The target is a bacteriocin immunity protein from Lactococcus.

Target sequence: MEKFAISNDQEFLEILYNYALNLNIKDRERKIVQLGRKELENKVYSLSVANRMVASFQREAISSRLSKDTSVLYNSLKDYISKNIPLGTPRVAGINAAYDL

Starting binder sequence: SREALIELIRDLVELYSNGNDEILLDVLDNQAFYYKNDPELFKKLITIRTFLKDNIADFKKKGISKDELFDELMKLIE

The two are predicted to dock like this:
Amino acid sequence: MEKFAISNDQEFLEILYNYALNLNIKDRERKIVQLGRKELENKVYSLSVANRMVASFQREAISSRLSKDTSVLYNSLKDYISKNIPLGTPRVAGINAAYDL
Amino acid sequence: SREALIELIRDLVELYSNGNDEILLDVLDNQAFYYKNDPELFKKLITIRTFLKDNIADFKKKGISKDELFDELMKLIE
């Protein structure tokens, strides 16, 4: 699946800035990007932000198909989380938990 | 709880219907991790995941309806 590497917090923030301006993503997807960007600007732990963005995109996907560009971001965030979570299991929200953004 | 599984199955059916197949399996992985300390629920989640991983490409090819998929998944939690 198409994805790009995210190497550090500064790159993550820059990616979200660029995605907020991406004309090919849906309005609800842009809102998720904007919320994640705001949290990174407020120095929230970046892996927590990435994990909650993934959960938010998953919930959005129940209602409609994710745009192509958002699917690329989604896969890239999954990869970032996978590479940076210590041994053991990462984050997860329950079926009805308020874990997303 | 059984109600939580039924709600998940409804969400999985919607994910399938929207063509979000990869996300569907990711959701199941997240749910299995969340319920890892509930052995009975965890087993059912893994059963659902295995079933979908093995069959979802075929279901898409055959055009299985939302109602048909719902019925199949409900059989797995009996």

Every structure and effect described here comes from computational prediction, not from measurement.

## Variant 1

Mutating the binder from I to T at position 23 and F to H at position 33, both in helix 2, is predicted to impair binding. I23 packs against target Q58, A61, L66 and Y74, whereas the smaller, more polar T23 reaches only Q58 and A61. H33 gives up the packing of F33 on target T89 and P90 and only grazes R91 and V92. Reduced hydrophobic contact is a plausible cause, though the mutations cannot be separated. The starting design remains the baseline.

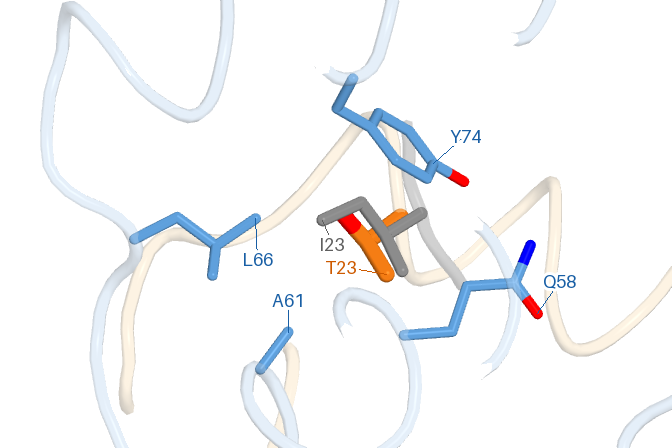
I to T at binder position 23 beside target Q58, A61, L66 and Y74, with the old side chain in gray, the new one in orange and target residues in blue. The close-ups each come from a single predicted structure, whose polar contacts are dashed; a bond that most other predictions lack is treated as absent in the text.

## Variant 2

With N to Y at position 20 and F to Y at position 33, predicted affinity falls. Binder N20, in the loop between helices 1 and 2, hydrogen-bonds to the target backbone at A61 and S64. Y20 bonds to the backbone of L66 instead and packs on A61 and R65, while Y33 shifts from target T89 toward R91. Binder I23 also loses target L66, so the aromatic ring at position 20 may disturb neighboring packing.

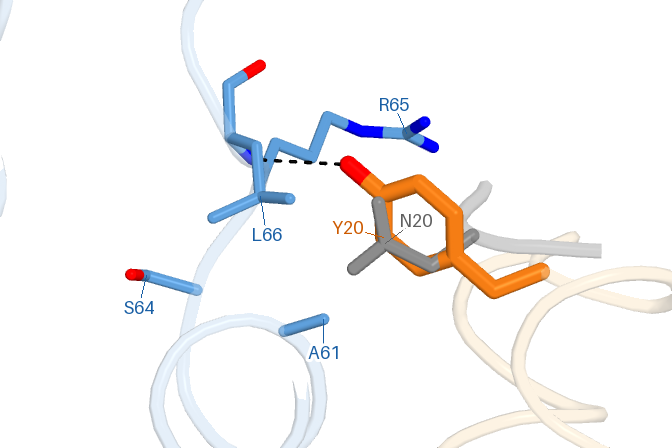
N to Y at binder position 20, with target A61, S64, R65 and L66.

## Variant 3

K to S at position 43 leaves predicted binding essentially unchanged. This binder position lies in helix 3, and neither side chain makes a stable contact with the target. The mutation is not carried forward.

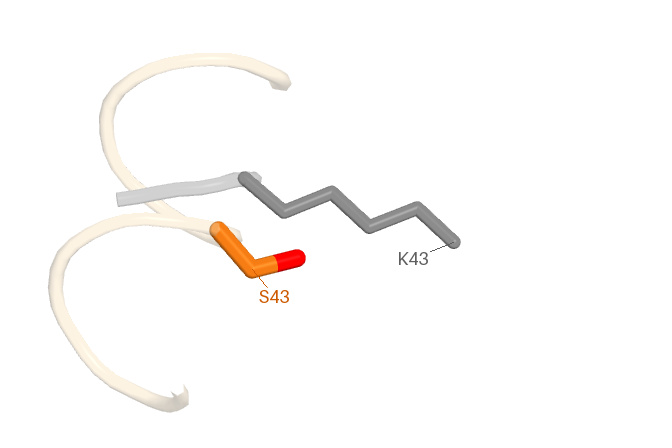
K to S at binder position 43, with no target residue near enough to be drawn.

## Variant 4

Predicted binding is weaker with N to L at position 18. At the end of binder helix 1, N18 hydrogen-bonds to the target backbone at A61 and I62. L18 packs on target S63 and S64 and bonds to R65 through its own backbone, but its side chain has no polar group. The new contacts apparently fail to make up for the hydrogen bonds of the amide.

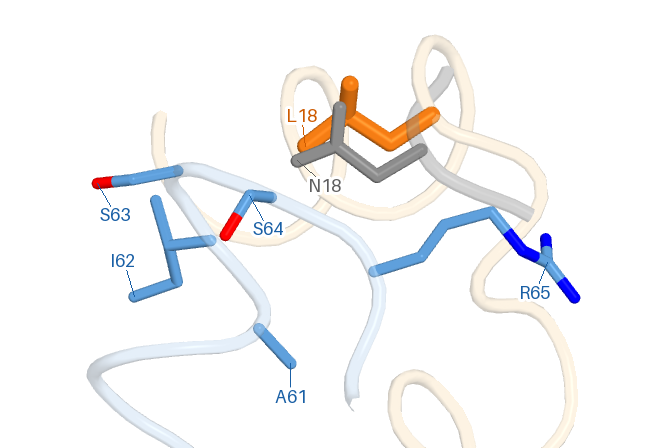
N to L at binder position 18, with target A61 through R65.

## Variant 5

E to Q at position 7, combined with I to E at position 23, is predicted to impair binding severely. The variant cannot be placed reliably on the target, so its contacts are unknown. In the baseline, binder E7 only brushes target N96, while I23 sits against Q58, A61, L66 and Y74. A charge in this largely nonpolar site is the likelier cause, although it is not tested alone.

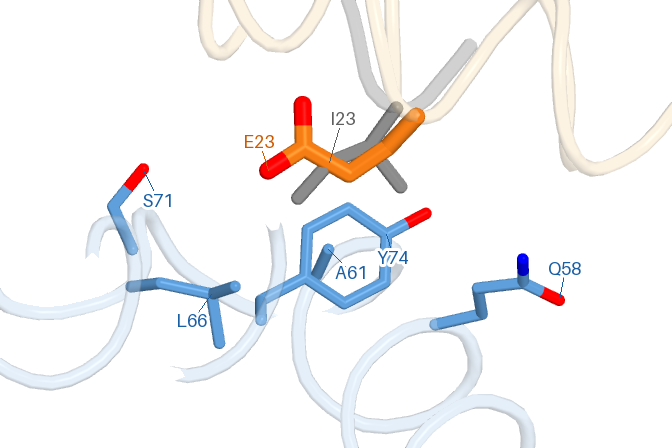
I to E at binder position 23, with target Q58, A61, L66, S71 and Y74.

## Variant 6

Predicted affinity stays about the same with A to V at position 4. Binder A4, early in helix 1, makes only glancing contact with target I95, and V4 has no persistent partner. The extra hydrophobic bulk seems to go unused, and the baseline keeps A4.

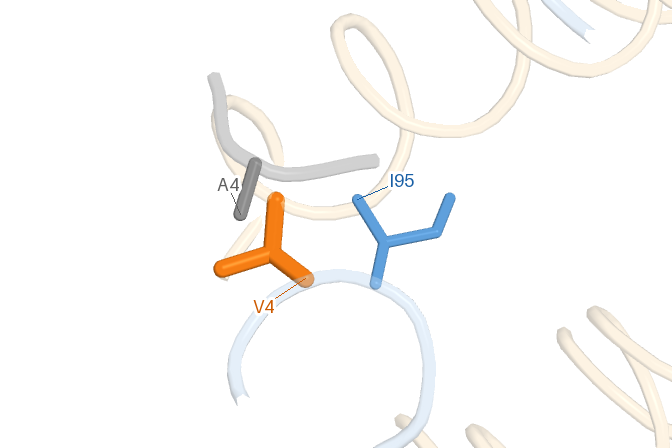
A to V at binder position 4, with target I95.

## Variant 7

When N to W at position 20 accompanies N to I at position 30, predicted affinity falls sharply, and no dependable binding mode emerges. In the baseline, binder N20 hydrogen-bonds to the target backbone, and N30, in helix 2, bonds to target Q58. The large indole may fit the loop site poorly, and the side chain of I cannot hydrogen-bond. Either mutation could account for the result.

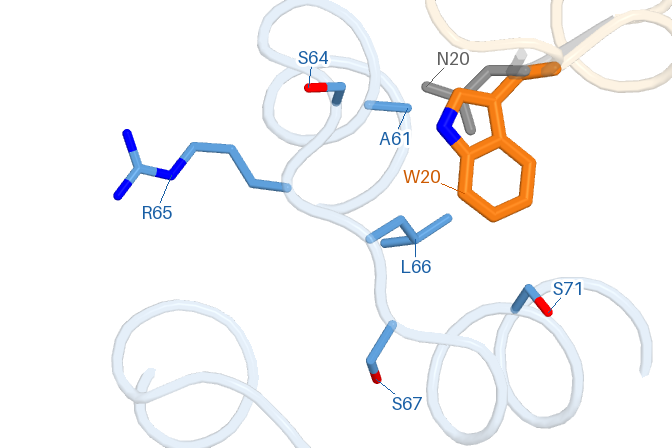
N to W at binder position 20, with target residues including A61, S64, R65 and L66.

## Variant 8

G to M at position 19 makes predicted binding much weaker. G19 lies in the binder loop and has only marginal contact with target R65. The placement of the mutant is uncertain, so contacts do not explain the size of the effect. One possibility is that a long nonpolar side chain restricts the loop while offering little to the charged residue opposite.

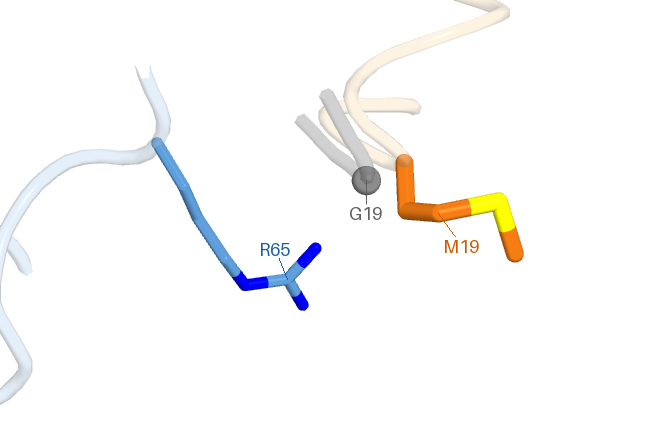
G to M at binder position 19, with target R65.

## Variant 9

The pairing of N to E at position 18 and Y to A at position 34 is predicted to impair binding. Binder E18 packs on target S63 and bonds to R65 through its backbone, but loses the hydrogen bonds to A61 and I62. Unlike an amide, a carboxylate cannot donate to backbone carbonyls. In helix 2, A34 scarcely reaches target A93, whereas Y34 packs on both A93 and G94. Both losses may contribute.

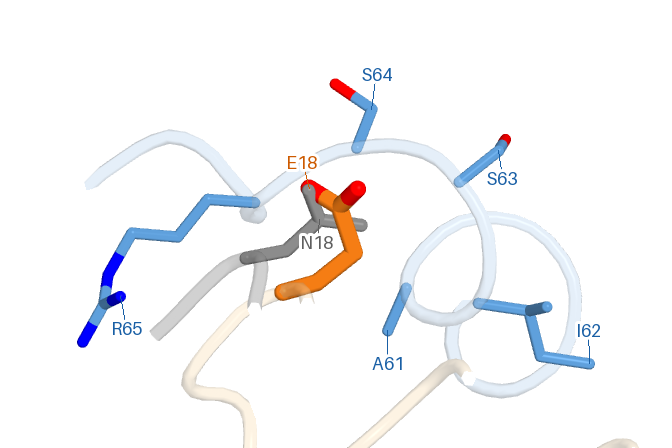
N to E at binder position 18, with target A61 through R65.

## Variant 10

For L to F at position 15 together with Y to R at position 35, predicted affinity falls steeply. The modelled arrangement is too uncertain to give new contacts. In the baseline, binder L15 packs from helix 1 onto target A61 and I62, and Y35 from helix 2 onto I95. A rigid ring may crowd the first site, and a charge may suit the second poorly.

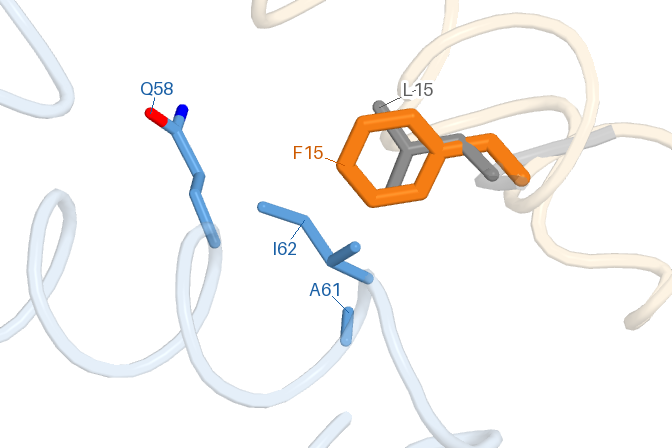
L to F at binder position 15, with target Q58, A61 and I62.

## Variant 11

G to A at position 19 gives weaker predicted binding. Binder A19 gains a backbone hydrogen bond to target R65, but its neighbors lose contacts: N18 leaves target S64, and N20 no longer bonds to or packs on A61. Even a methyl group appears to shift the loop, and it brings no side-chain interaction in return. The starting design is still the baseline.

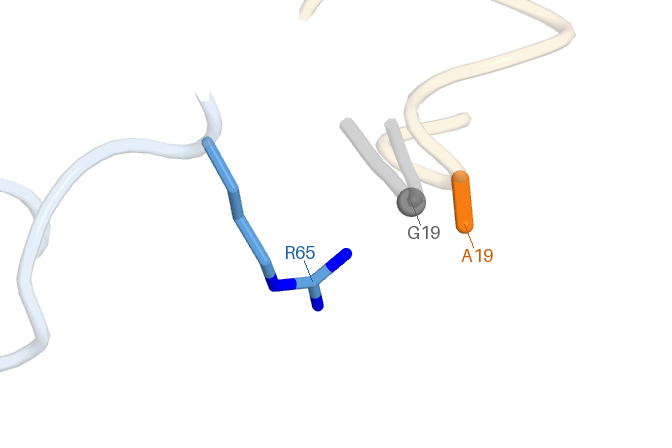
G to A at binder position 19, with target R65.

## Variant 12

Introducing E to R at position 14 and V to L at position 27 is predicted to impair binding. In binder helix 1, R14 packs on target I62 just as E14 does, despite the reversed charge. In helix 2, V27 rests on target Q58, whereas the longer L27 contacts I95 instead, and binder Y34 loses target A93. This rearrangement may be the cost, but an effect of charge cannot be excluded.

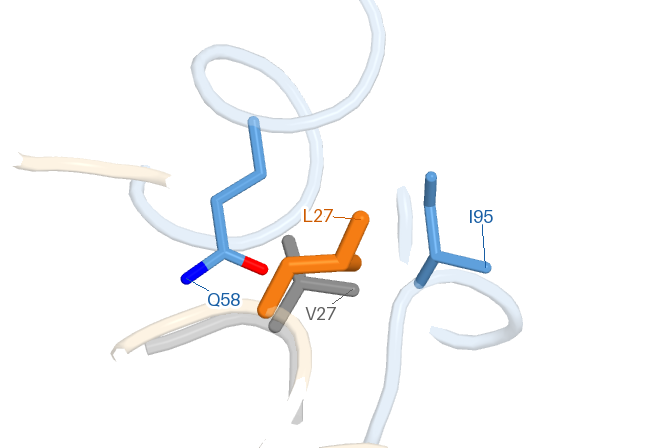
V to L at binder position 27, with target Q58 and I95.

## Variant 13

Predicted binding is weaker after D to Y at position 26 and N to M at position 30, and the binder's position on the target is unresolved. Binder D26, in helix 2, hydrogen-bonds to target Y74 and forms a salt bridge with K78, while N30 bonds to Q58. Larger, less polar side chains probably match this polar patch poorly, though their separate effects are unknown.

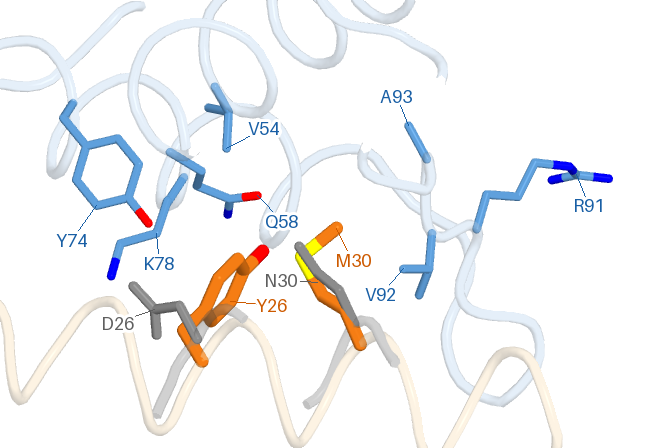
D to Y at binder position 26 and N to M at position 30, with target residues including Q58, Y74 and K78.

## Variant 14

N to V at position 18, along with Y to Q at position 34, causes a large fall in predicted affinity. No trustworthy complex is obtained. The side chain of binder V18 cannot supply hydrogen bonds to target A61 and I62, and its branching is unfavorable in a helix. Q34 removes the ring that lies on target A93 and G94. The result agrees with a preference for N18 without isolating it.

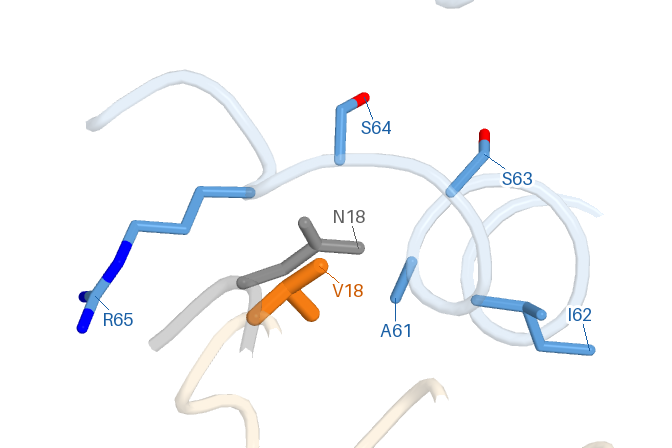
N to V at binder position 18, with target A61 through R65.

## Variant 15

Together, D to R at position 26 and Q to L at position 31 are predicted to impair binding greatly, leaving the interface undefined. Binder R26 would bring a long, positive side chain near target K78, where D26 fits. L31, also in helix 2, lacks the amide with which Q31 bonds to the target backbone at A93 and I95. Repulsion, crowding and lost hydrogen bonds are all possible causes.

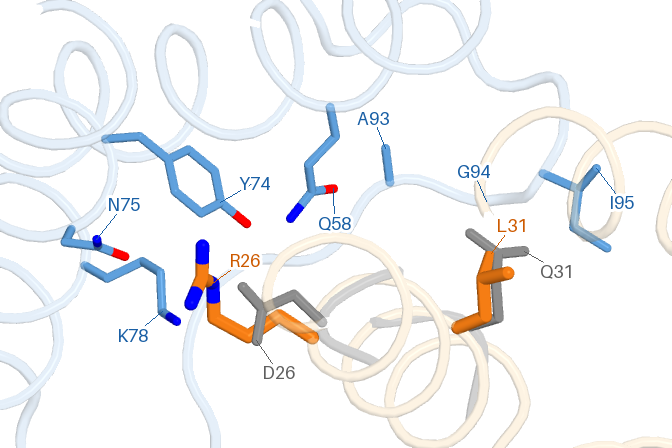
D to R at binder position 26 and Q to L at position 31, laid onto the earlier design's pose, with target residues including Y74, K78, A93 and I95.

## Variant 16

With E to K at position 22 and N to Q at position 30, predicted affinity rises. Binder Q30 keeps the hydrogen bond to target Q58, adds one to K78 and packs on V92. K22, near the start of helix 2, packs on target M1 and N75, and binder N20 gains a bond to the backbone of target L66.

These gains evidently outweigh the loss of the salt bridges from binder E22 and D26 to target K78. The longer reach of the amide is an appealing explanation, but neither mutation is tested alone. This variant becomes the baseline.

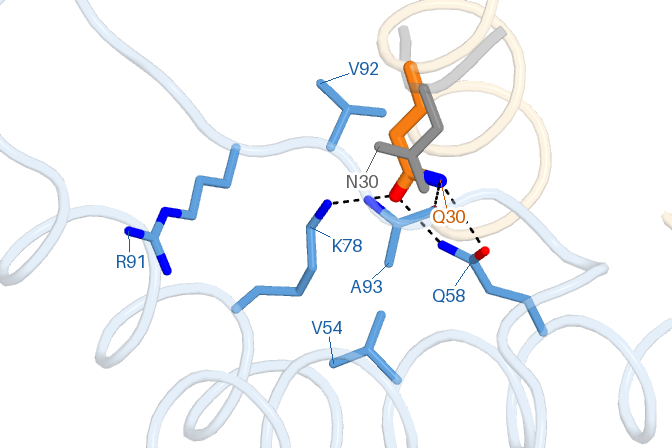
N to Q at binder position 30, with target residues including Q58, K78 and V92.

## Variant 17

G to E at position 19 is predicted to improve binding over the new baseline. Where binder G19 hardly meets target R65, E19 packs against it and forms a salt bridge, although binder K22 loses target N75. The loop can therefore accept a side chain here. Charge pairing probably provides the compensation that A and M lack, with the caveat that those are tested on the starting design. E19 joins the baseline.

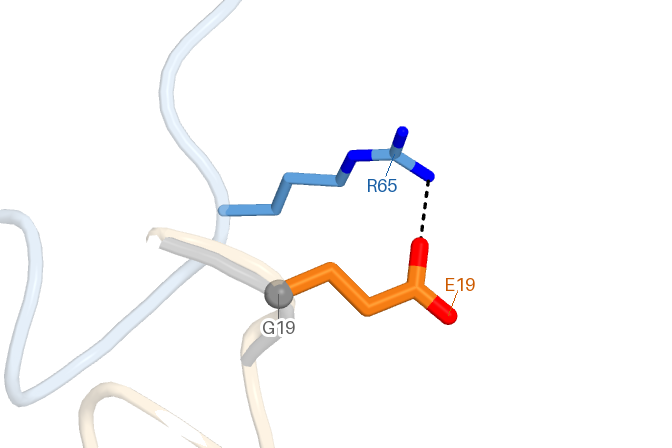
G to E at binder position 19, with target R65.

## Variant 18

Predicted binding is stronger with N to E at position 20 and F to E at position 33. Binder E20 packs on target A61 and R65 and keeps the hydrogen bond to the L66 backbone, but not those to A61 and S64. E33 only skims target P90 and R91. Elsewhere, binder N18 gains packing on target R65, and K22 regains N75.

Y20 has the same partners in variant 2, so these contacts alone do not explain the gain. Negative charge near target R65 and R91 may help, although no new salt bridge appears. Both mutations are carried forward.

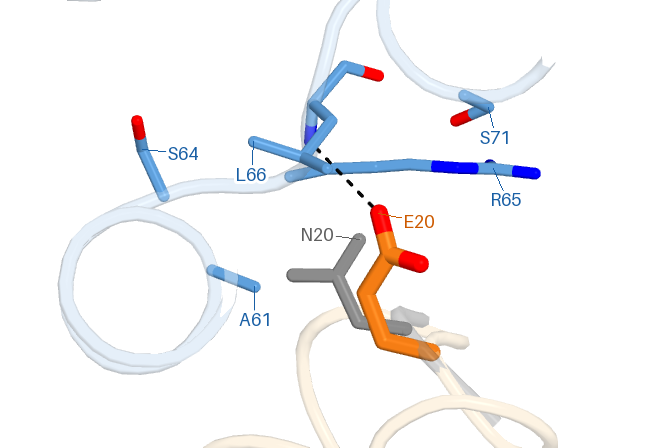
N to E at binder position 20, with target A61, S64, R65, L66 and S71.

## Variant 19

D to R at position 11, made with D to E at position 26, sharply lowers predicted affinity, and no credible placement results. In the baseline, binder D11 packs from helix 1 on target I62, while D26 bonds to Y74 and packs on K78. E26 keeps the charge but may be too long for this site, and R11 adds both bulk and opposite charge. Neither mutation is retained.

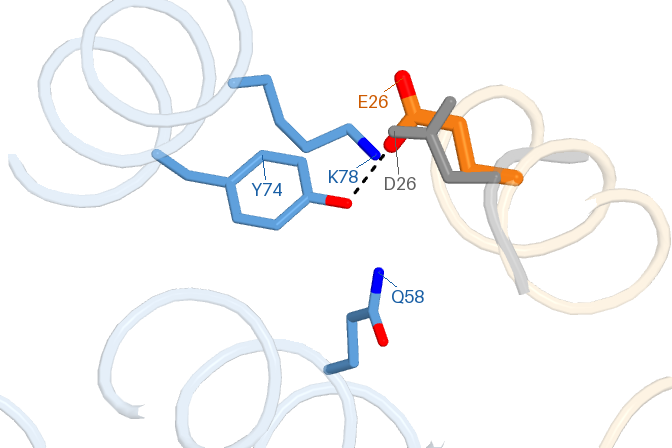
D to E at binder position 26, with target Q58, Y74 and K78.

## Final design and target preferences

The best design is variant 18, which differs from the start in E19, E20, K22, Q30 and E33. Its predicted binding is far stronger than that of the starting design, and its interface is modelled with confidence.

Final binder sequence: SREALIELIRDLVELYSNEEDKILLDVLDQQAEYYKNDPELFKKLITIRTFLKDNIADFKKKGISKDELFDELMKLIE

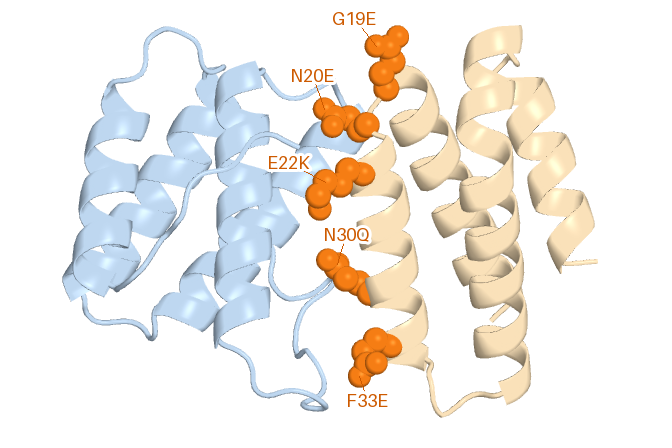
The final complex, with the target in pale blue, the binder in pale orange and side chains that differ from the start as orange spheres.

The predictions favor a binder whose first helix, loop and second helix enclose the target from Q58 to L66 and extend to Y74 and K78. Binder D11, E14 and L15 pack on target I62, and N18 supplies an amide for the backbone of A61 and I62. The loop is best acidic, with E19 pairing with target R65 and E20 bonding to the L66 backbone. Helix 2 favors aliphatic I23 against target A61, L66 and Y74, compact V27 against Q58, short D26 at Y74, and Q30 linking Q58 and K78. K22 and E33 are compatible with stronger predicted binding, though their own contributions are unknown.

The predictions argue against nonpolar residues at binder positions 18 and 19. Less firmly, because the evidence comes from paired mutations, they disfavor aromatic rings at 15 and 20, polar residues at 23, longer side chains at 26 and 27, and nonpolar residues at 30. The mutations tried at positions 4 and 43, outside the main interface, offer no predicted benefit.